Client: The target is a bZIP transcription factor from Halobacteria, possibly just one domain of it.

Its sequence: MGFGDTAKKLQKVTGMAEDLYEKMNDLRGQIQSLREELETTSTQVDEMEQDLAEQRALLEALAEQQGLDVDAIVADAHIEDADTVPEAEAIDEGDEETAE

The starting design, a 94-residue minibinder: SMADLVREMIARQREKLASLHAIVDRIEELIANEIPPGEEGDELKAFARRFIRVSKAFIRIHKENLALMQIILASVEEQERRARSGGGRSSSSR

Predicted starting complex, target first:
Amino acid sequence: MGFGDTAKKLQKVTGMAEDLYEKMNDLRGQIQSLREELETTSTQVDEMEQDLAEQRALLEALAEQQGLDVDAIVADAHIEDADTVPEAEAIDEGDEETAE
Amino acid sequence: SMADLVREMIARQREKLASLHAIVDRIEELIANEIPPGEEGDELKAFARRFIRVSKAFIRIHKENLALMQIILASVEEQERRARSGGGRSSSSR
Repeated sequence: MGFGDTAKKLQKVTGMAEDLYEKMNDLRGQIQSLREELETTSTQVDEMEQDLAEQRALLEALAEQQGLDVDAIVADAHIEDADTVPEAEAIDEGDEETAE
Repeated sequence: SMADLVREMIARQREKLASLHAIVDRIEELIANEIPPGEEGDELKAFARRFIRVSKAFIRIHKENLALMQIILASVEEQERRARSGGGRSSSSR
């Protein structure tokens, strides 16, 4: 007398769980694709790191050969980077017309 | 010539900087617009933000090396200019 009621309610709950599981799998697929893009990009950056160390050693040798102060030049580059922070609060789309 | 070599280094350095800036811009776009909300999404955003910090550190070092290249080039060009000015010196034969 109550057998069909219990089975029907269980089937309804099971169907809702299957729908939720499918949506979770779709979301996981999206995240997996984005993760793979980040991993590929990370590999590209890692290759730049090796190149960078060799590049710096060469530049230091060339600068010394020219009698240049490497530490002073590097310090000035940091200051210029900090001084070139744009006025982000007052963004002006006209910056492109002054690119020459 | 040495000046030509350094000019090529500068051109390649600018290409590397453009690539790094594009990488940072793409990752910022992922964080802002494409990574979905939720625990897995938030973990991916945290990874992406750490990666942006690393990439920005590489940008700074590449800019330092570019500054070195530019100063080296100016010095090499000055040496080559002086060599041309002095190359016609005749001996005093009196």

What kind of site does the binder face?

Consultant: A mostly helical one. Two binder helices lie along a nonpolar stripe that includes target Leu38, Val45, Leu52 and Leu59, with the target's polar Gln55 and Arg56 alongside and its Leu68, Ile73 and Val74 extending the surface. All structures and binding effects here are computed, not measured. Each mutant is compared with the template, the best design so far.

Client: Up, down, or flat: binding after Ile71Ala, in the binder's second helix?

Consultant: Up, by prediction, so this becomes the template. Isoleucine rests against target Leu68 and Ile73, while alanine keeps only Ile73. The smaller side chain may fit more easily, though the contacts alone don't explain the gain.

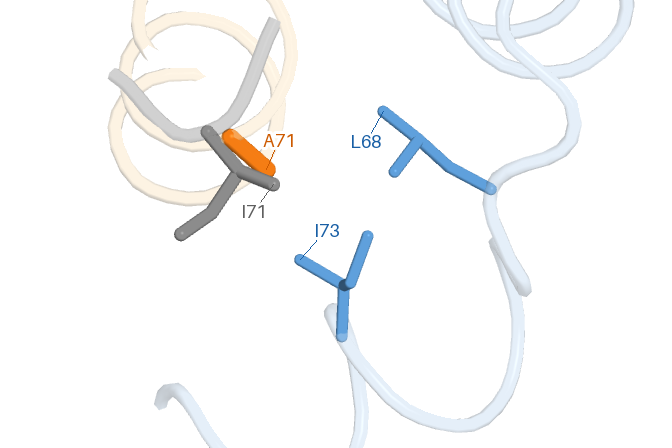
Ile71Ala beside target Leu68 and Ile73, with the old side chain gray, the new one orange and target residues blue. In every panel, a dashed line is a polar contact in that particular model; the discussion ignores those that don't recur across predictions.

Client: Is the first-helix mutant Leu20Met stronger or weaker?

Consultant: Neither; predicted binding is about equal. Both side chains lie against target Met48 and seem to offer similar nonpolar surface. Leucine stays.

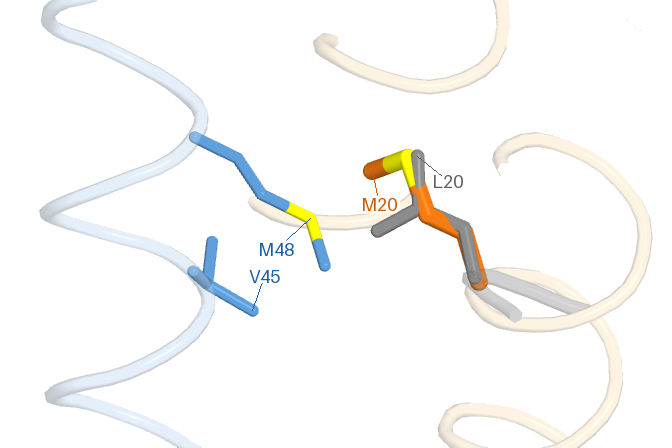
Leu20Met with target Val45 and Met48.

Client: What does Leu68Phe, in the second helix, do to target engagement?

Consultant: The prediction is far weaker engagement. The binder's leucine nestles among target Arg56, Leu59, Val70, Ile73 and Val74. The mutant cannot be placed reliably on the target, so its contacts are unknown, but a rigid ring plausibly overfills this pocket.

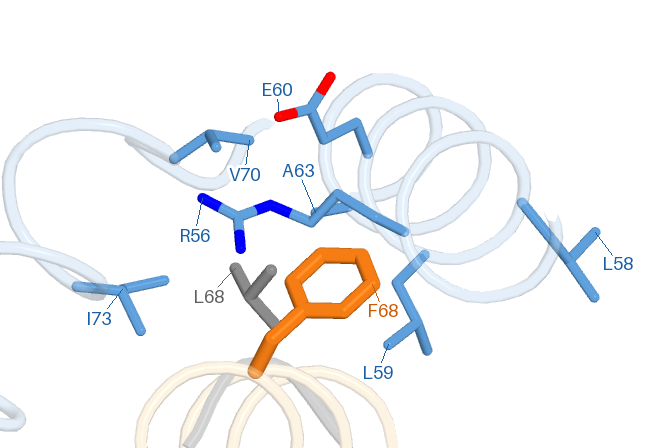
Leu68Phe laid onto the template's pose, among target residues including Arg56, Leu59, Val70 and Ile73.

Client: Is binding gained or reduced with His62Ala, on the same helix?

Consultant: Gained, in the model, and the mutation joins the template. Histidine presses on target Leu52, which alanine only grazes, while binder Phe58 now reaches that leucine and binder Asn65 settles against target Gln55. Removing a polar ring may let its neighbors sit closer.

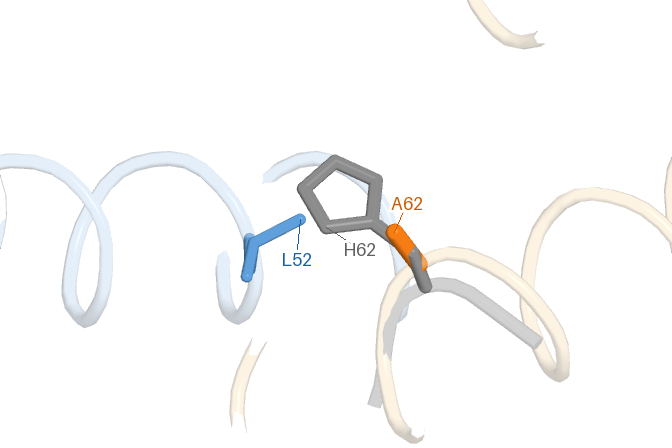
His62Ala with target Leu52.

Client: Further along comes Ile72Glu. Up, down, or flat?

Consultant: Predicted binding is down. Isoleucine covers target Leu59, Leu62 and Ala63. Glutamate keeps Leu62 and hydrogen-bonds to the Ala63 backbone, which probably fails to repay the cost of putting a charge on a nonpolar patch.

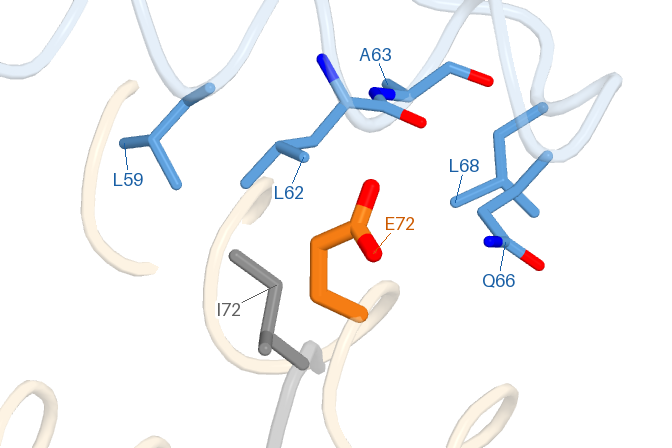
Ile72Glu with target Leu59, Leu62, Ala63, Gln66 and Leu68.

Client: Which word fits Leu30Val, late in the first helix: stronger or weaker?

Consultant: Neither; computed binding is about equal. Valine is shorter but still reaches target Leu34, as leucine does.

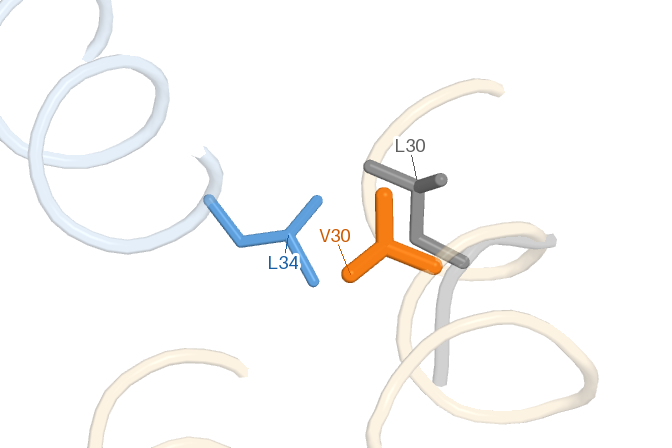
Leu30Val with target Leu34, the old binder laid onto the new pose.

Client: And the consequence of trimming further, with Leu30Ala?

Consultant: No real change in engagement is expected. Alanine loses target Leu34 and finds no lasting replacement, suggesting that this contact contributes little. The template keeps leucine.

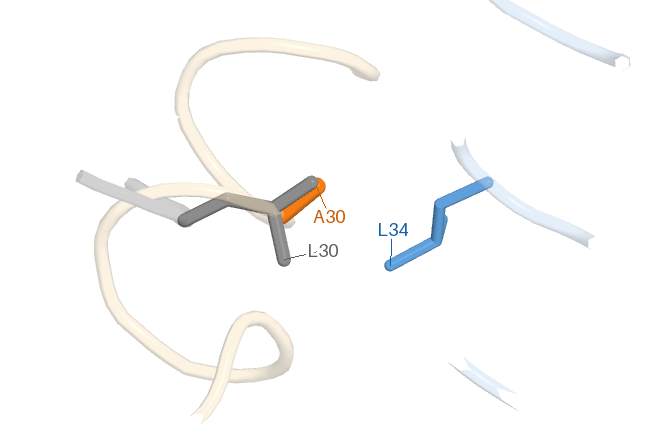
Leu30Ala with target Leu34.

Client: Does Phe51Leu, in the second helix, gain or reduce binding?

Consultant: It gains predicted binding and is carried forward. Phenylalanine meets target Thr41 and Val45; leucine keeps both and adds Ser42. Binder Ile23 also reaches target Val45, binder Leu30 trades target Leu34 for Leu38, and the backbone of binder Glu34 hydrogen-bonds to target Gln30. A smaller nonpolar side chain may let the helices settle together.

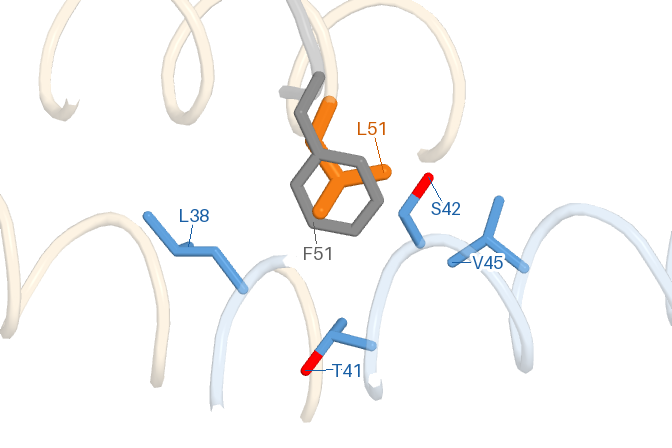
Phe51Leu with target Leu38, Thr41, Ser42 and Val45.

Client: Back at binder position 71, is binding up, down, or flat after Ala71Val?

Consultant: Flat, as modelled, so alanine stays. Valine keeps target Ile73 and regains target Leu68, but an extra contact need not mean a better fit.

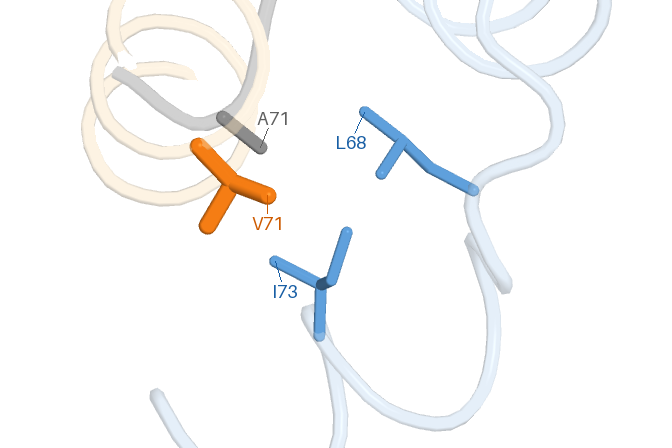
Ala71Val with target Leu68 and Ile73, the old binder laid onto the new pose.

Client: Stronger or weaker for Val54Ala, in the second helix?

Consultant: Neither; the two are predicted to bind about equally. Both side chains merely brush target Val45, so there is probably little to lose.

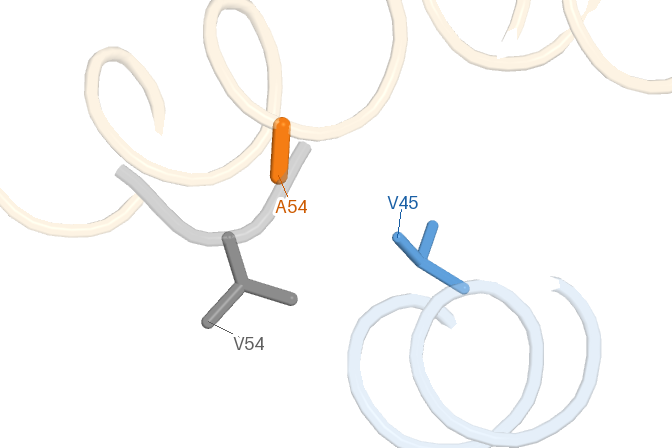
Val54Ala with target Val45.

Client: What should I expect from Lys63Ala, on that helix too?

Consultant: Probably no change in modelled engagement. In the current template the lysine only skims target Ala77, as does alanine. Its salt bridge to target Asp81 in the starting design is already absent, which may be why the charge is dispensable.

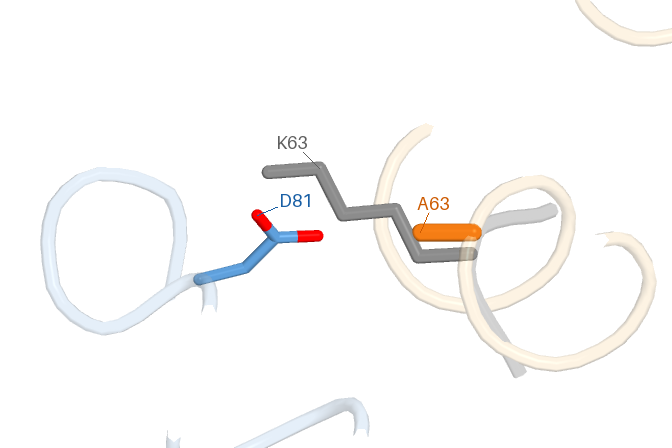
Lys63Ala with target Asp81, the old binder laid onto the new pose.

Client: Is binding gained or reduced with nearby Asn65Ser?

Consultant: Neither; it's essentially unchanged in the prediction. Asparagine hydrogen-bonds to target Gln55, Arg56 and the Leu52 backbone, and lies against target Leu59. Serine makes only glancing contact with Gln55, Arg56 and Leu59. The contacts don't explain why so much can go at so little cost. Asparagine remains.

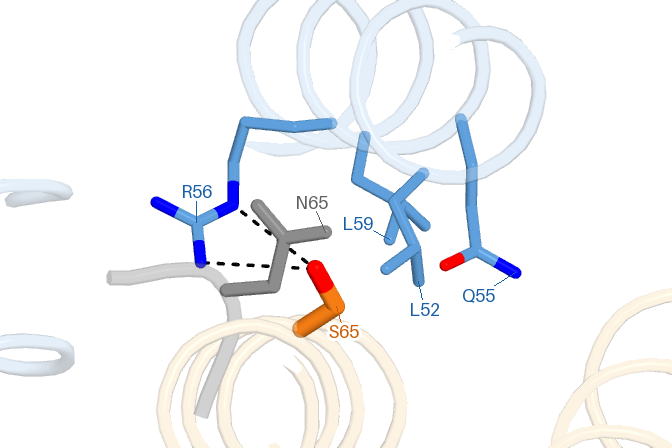
Asn65Ser with target Leu52, Gln55, Arg56 and Leu59.

Client: Glu43Arg reverses a charge early in the second helix. Up, down, or flat?

Consultant: Computed binding is flat. Neither side chain holds a consistent contact with the target, so the charge presumably faces mostly water.

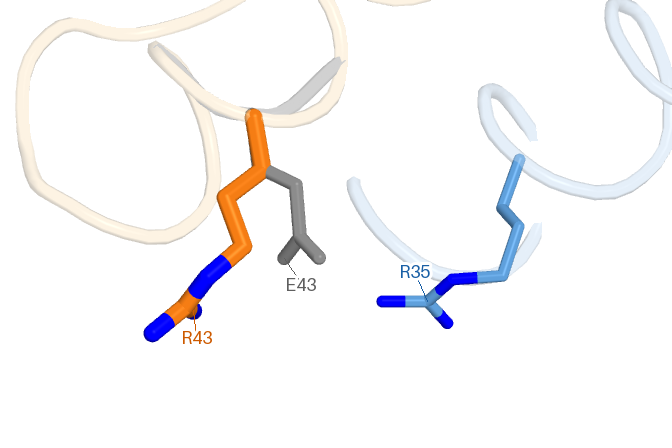
Glu43Arg with target Arg35.

Client: Is the Ala71Gly mutant stronger or weaker?

Consultant: Neither; expected binding is about equal. Glycine gives up alanine's contact with target Ile73 and scarcely reaches target Leu68. Side-chain packing here seems to add little, and the template retains alanine.

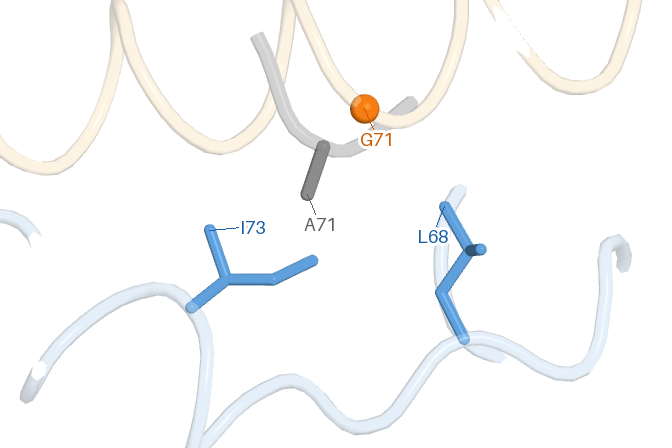
Ala71Gly with target Leu68 and Ile73.

Client: How does Glu34Tyr, at the end of the first helix, affect engagement?

Consultant: Probably not at all, going by the prediction. Glutamate's hydrogen bond to target Gln30 comes from its backbone. The mutant lacks that bond and its ring just grazes target Leu34, so neither side chain appears to do much.

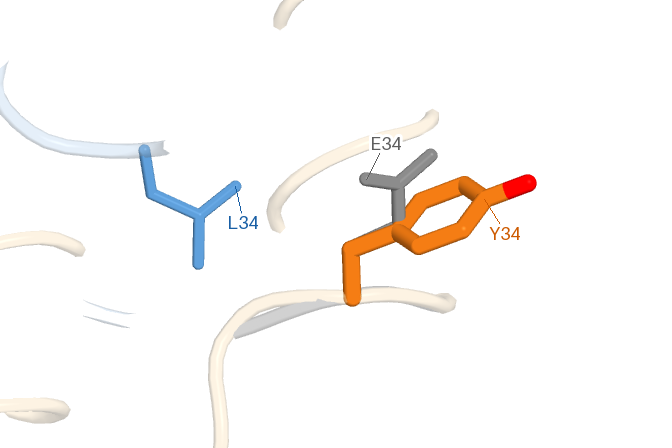
Glu34Tyr with target Leu34, the old binder laid onto the new pose.

Client: Gained or reduced with Phe47Tyr, in the second helix?

Consultant: Neither; modelled binding holds level, and phenylalanine stays. Its ring lies on target Leu38 and Glu39. Tyrosine keeps Leu38 and exchanges the Glu39 contact for a hydrogen bond to target Ser42, which may merely replace bonds to water.

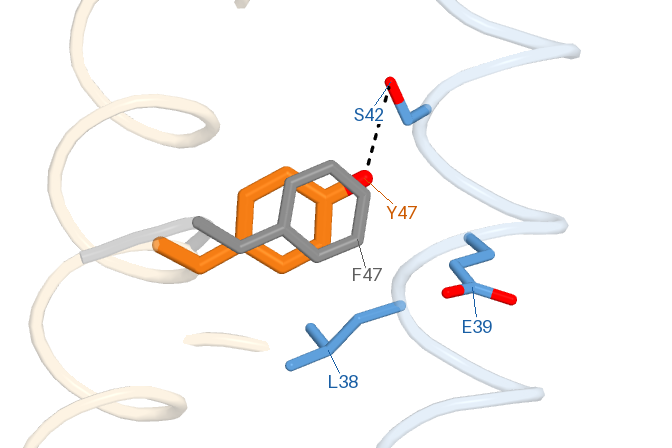
Phe47Tyr with target Leu38, Glu39 and Ser42.

Client: Returning to binder position 65: up, down, or flat after Asn65Met?

Consultant: Down, the model predicts. Methionine contacts target Leu52, Gln55, Arg56 and Leu59 but makes none of asparagine's hydrogen bonds, and target Gln55 switches its bond from binder Gln13 to Lys16. Serine sheds asparagine's bonds without penalty, so the likelier problem is a longer, nonpolar side chain crowding a polar spot.

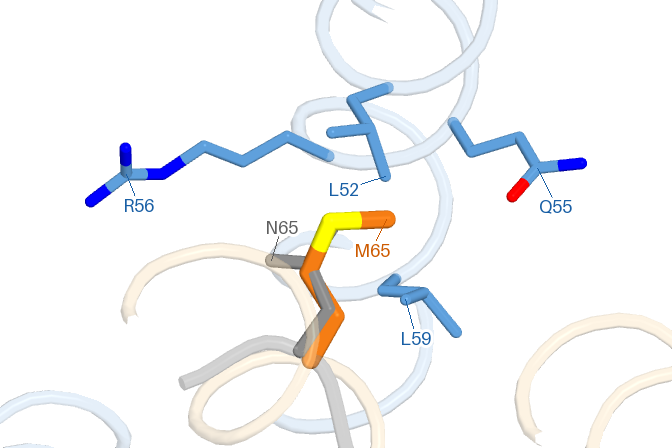
Asn65Met with target Leu52, Gln55, Arg56 and Leu59.

Client: Stronger or weaker with Ser19Asp, in the first helix?

Consultant: Neither; the prediction is about equal. Serine hardly reaches target Met48 and aspartate has no stable target partner, so the new charge can probably stay in water.

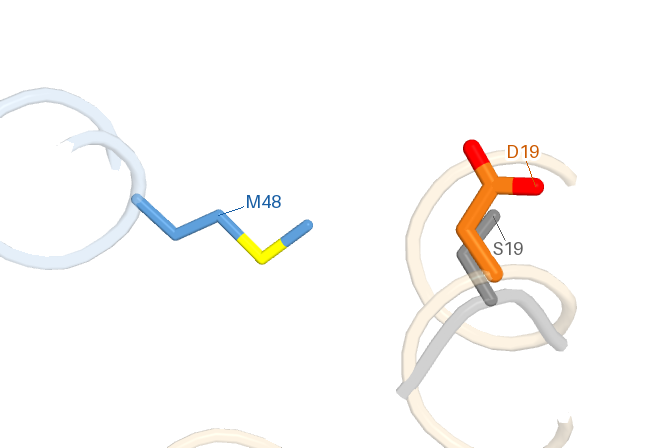
Ser19Asp with target Met48.

Client: What is the consequence of Glu64Arg, in the second helix?

Consultant: Engagement is predicted to weaken. Both side chains lie against target Arg56 and Val74, but glutamate forms a salt bridge with Arg56, whereas arginine puts a like charge beside it. Binder Asn65 also loses its hydrogen bond to that residue, and binder Arg60 leaves target His78. Swapping attraction for repulsion is the likely cause.

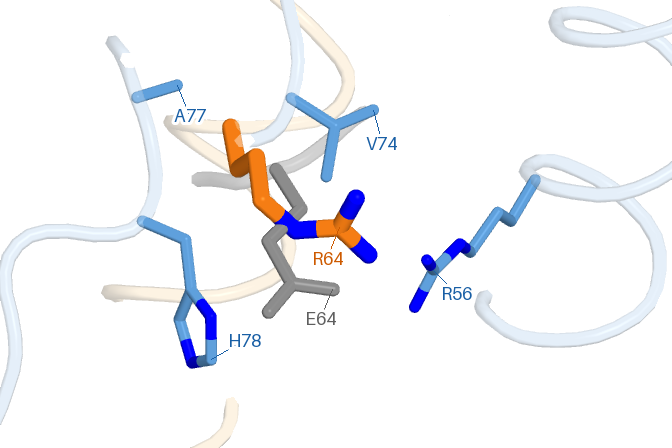
Glu64Arg with target Arg56, Val74, Ala77 and His78.

Client: Which design is best overall?

Consultant: The Phe51Leu/His62Ala/Ile71Ala mutant. It is predicted to bind far better than the starting design, and its interface is modelled with confidence.

Its sequence: SMADLVREMIARQREKLASLHAIVDRIEELIANEIPPGEEGDELKAFARRLIRVSKAFIRIAKENLALMQAILASVEEQERRARSGGGRSSSSR

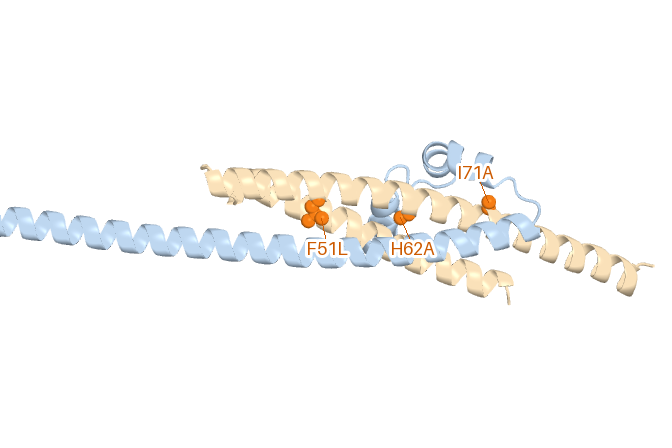
The whole final complex, with the target pale blue, the binder pale orange and the Phe51Leu/His62Ala/Ile71Ala side chains as orange spheres.

Client: So what does this target want from a binder?

Consultant: The predictions favor nonpolar side chains sized to fit its stripe, mainly from the binder's second helix. They favor leucine at binder position 68, in the pocket around target Leu59, isoleucine at 72 beside it, and leucine over phenylalanine at 51. At binder positions 62 and 71, alanine does better than the bulkier starting residues.

Around target Gln55 and Arg56, they favor glutamate at binder position 64 and a compact polar residue, asparagine or serine, at 65. Binder Lys16 and Arg26 add salt bridges to target Asp51 and Glu37, and binder Leu44, Phe58 and Met69 add packing, though no mutant tests their worth. Binder positions 19, 20, 30, 34, 43, 47, 54 and 63 tolerate the mutations tried without benefiting.

On the binder, the predictions argue against an aromatic ring at 68, a negative charge at 72, a long nonpolar side chain at 65 and a positive charge at 64.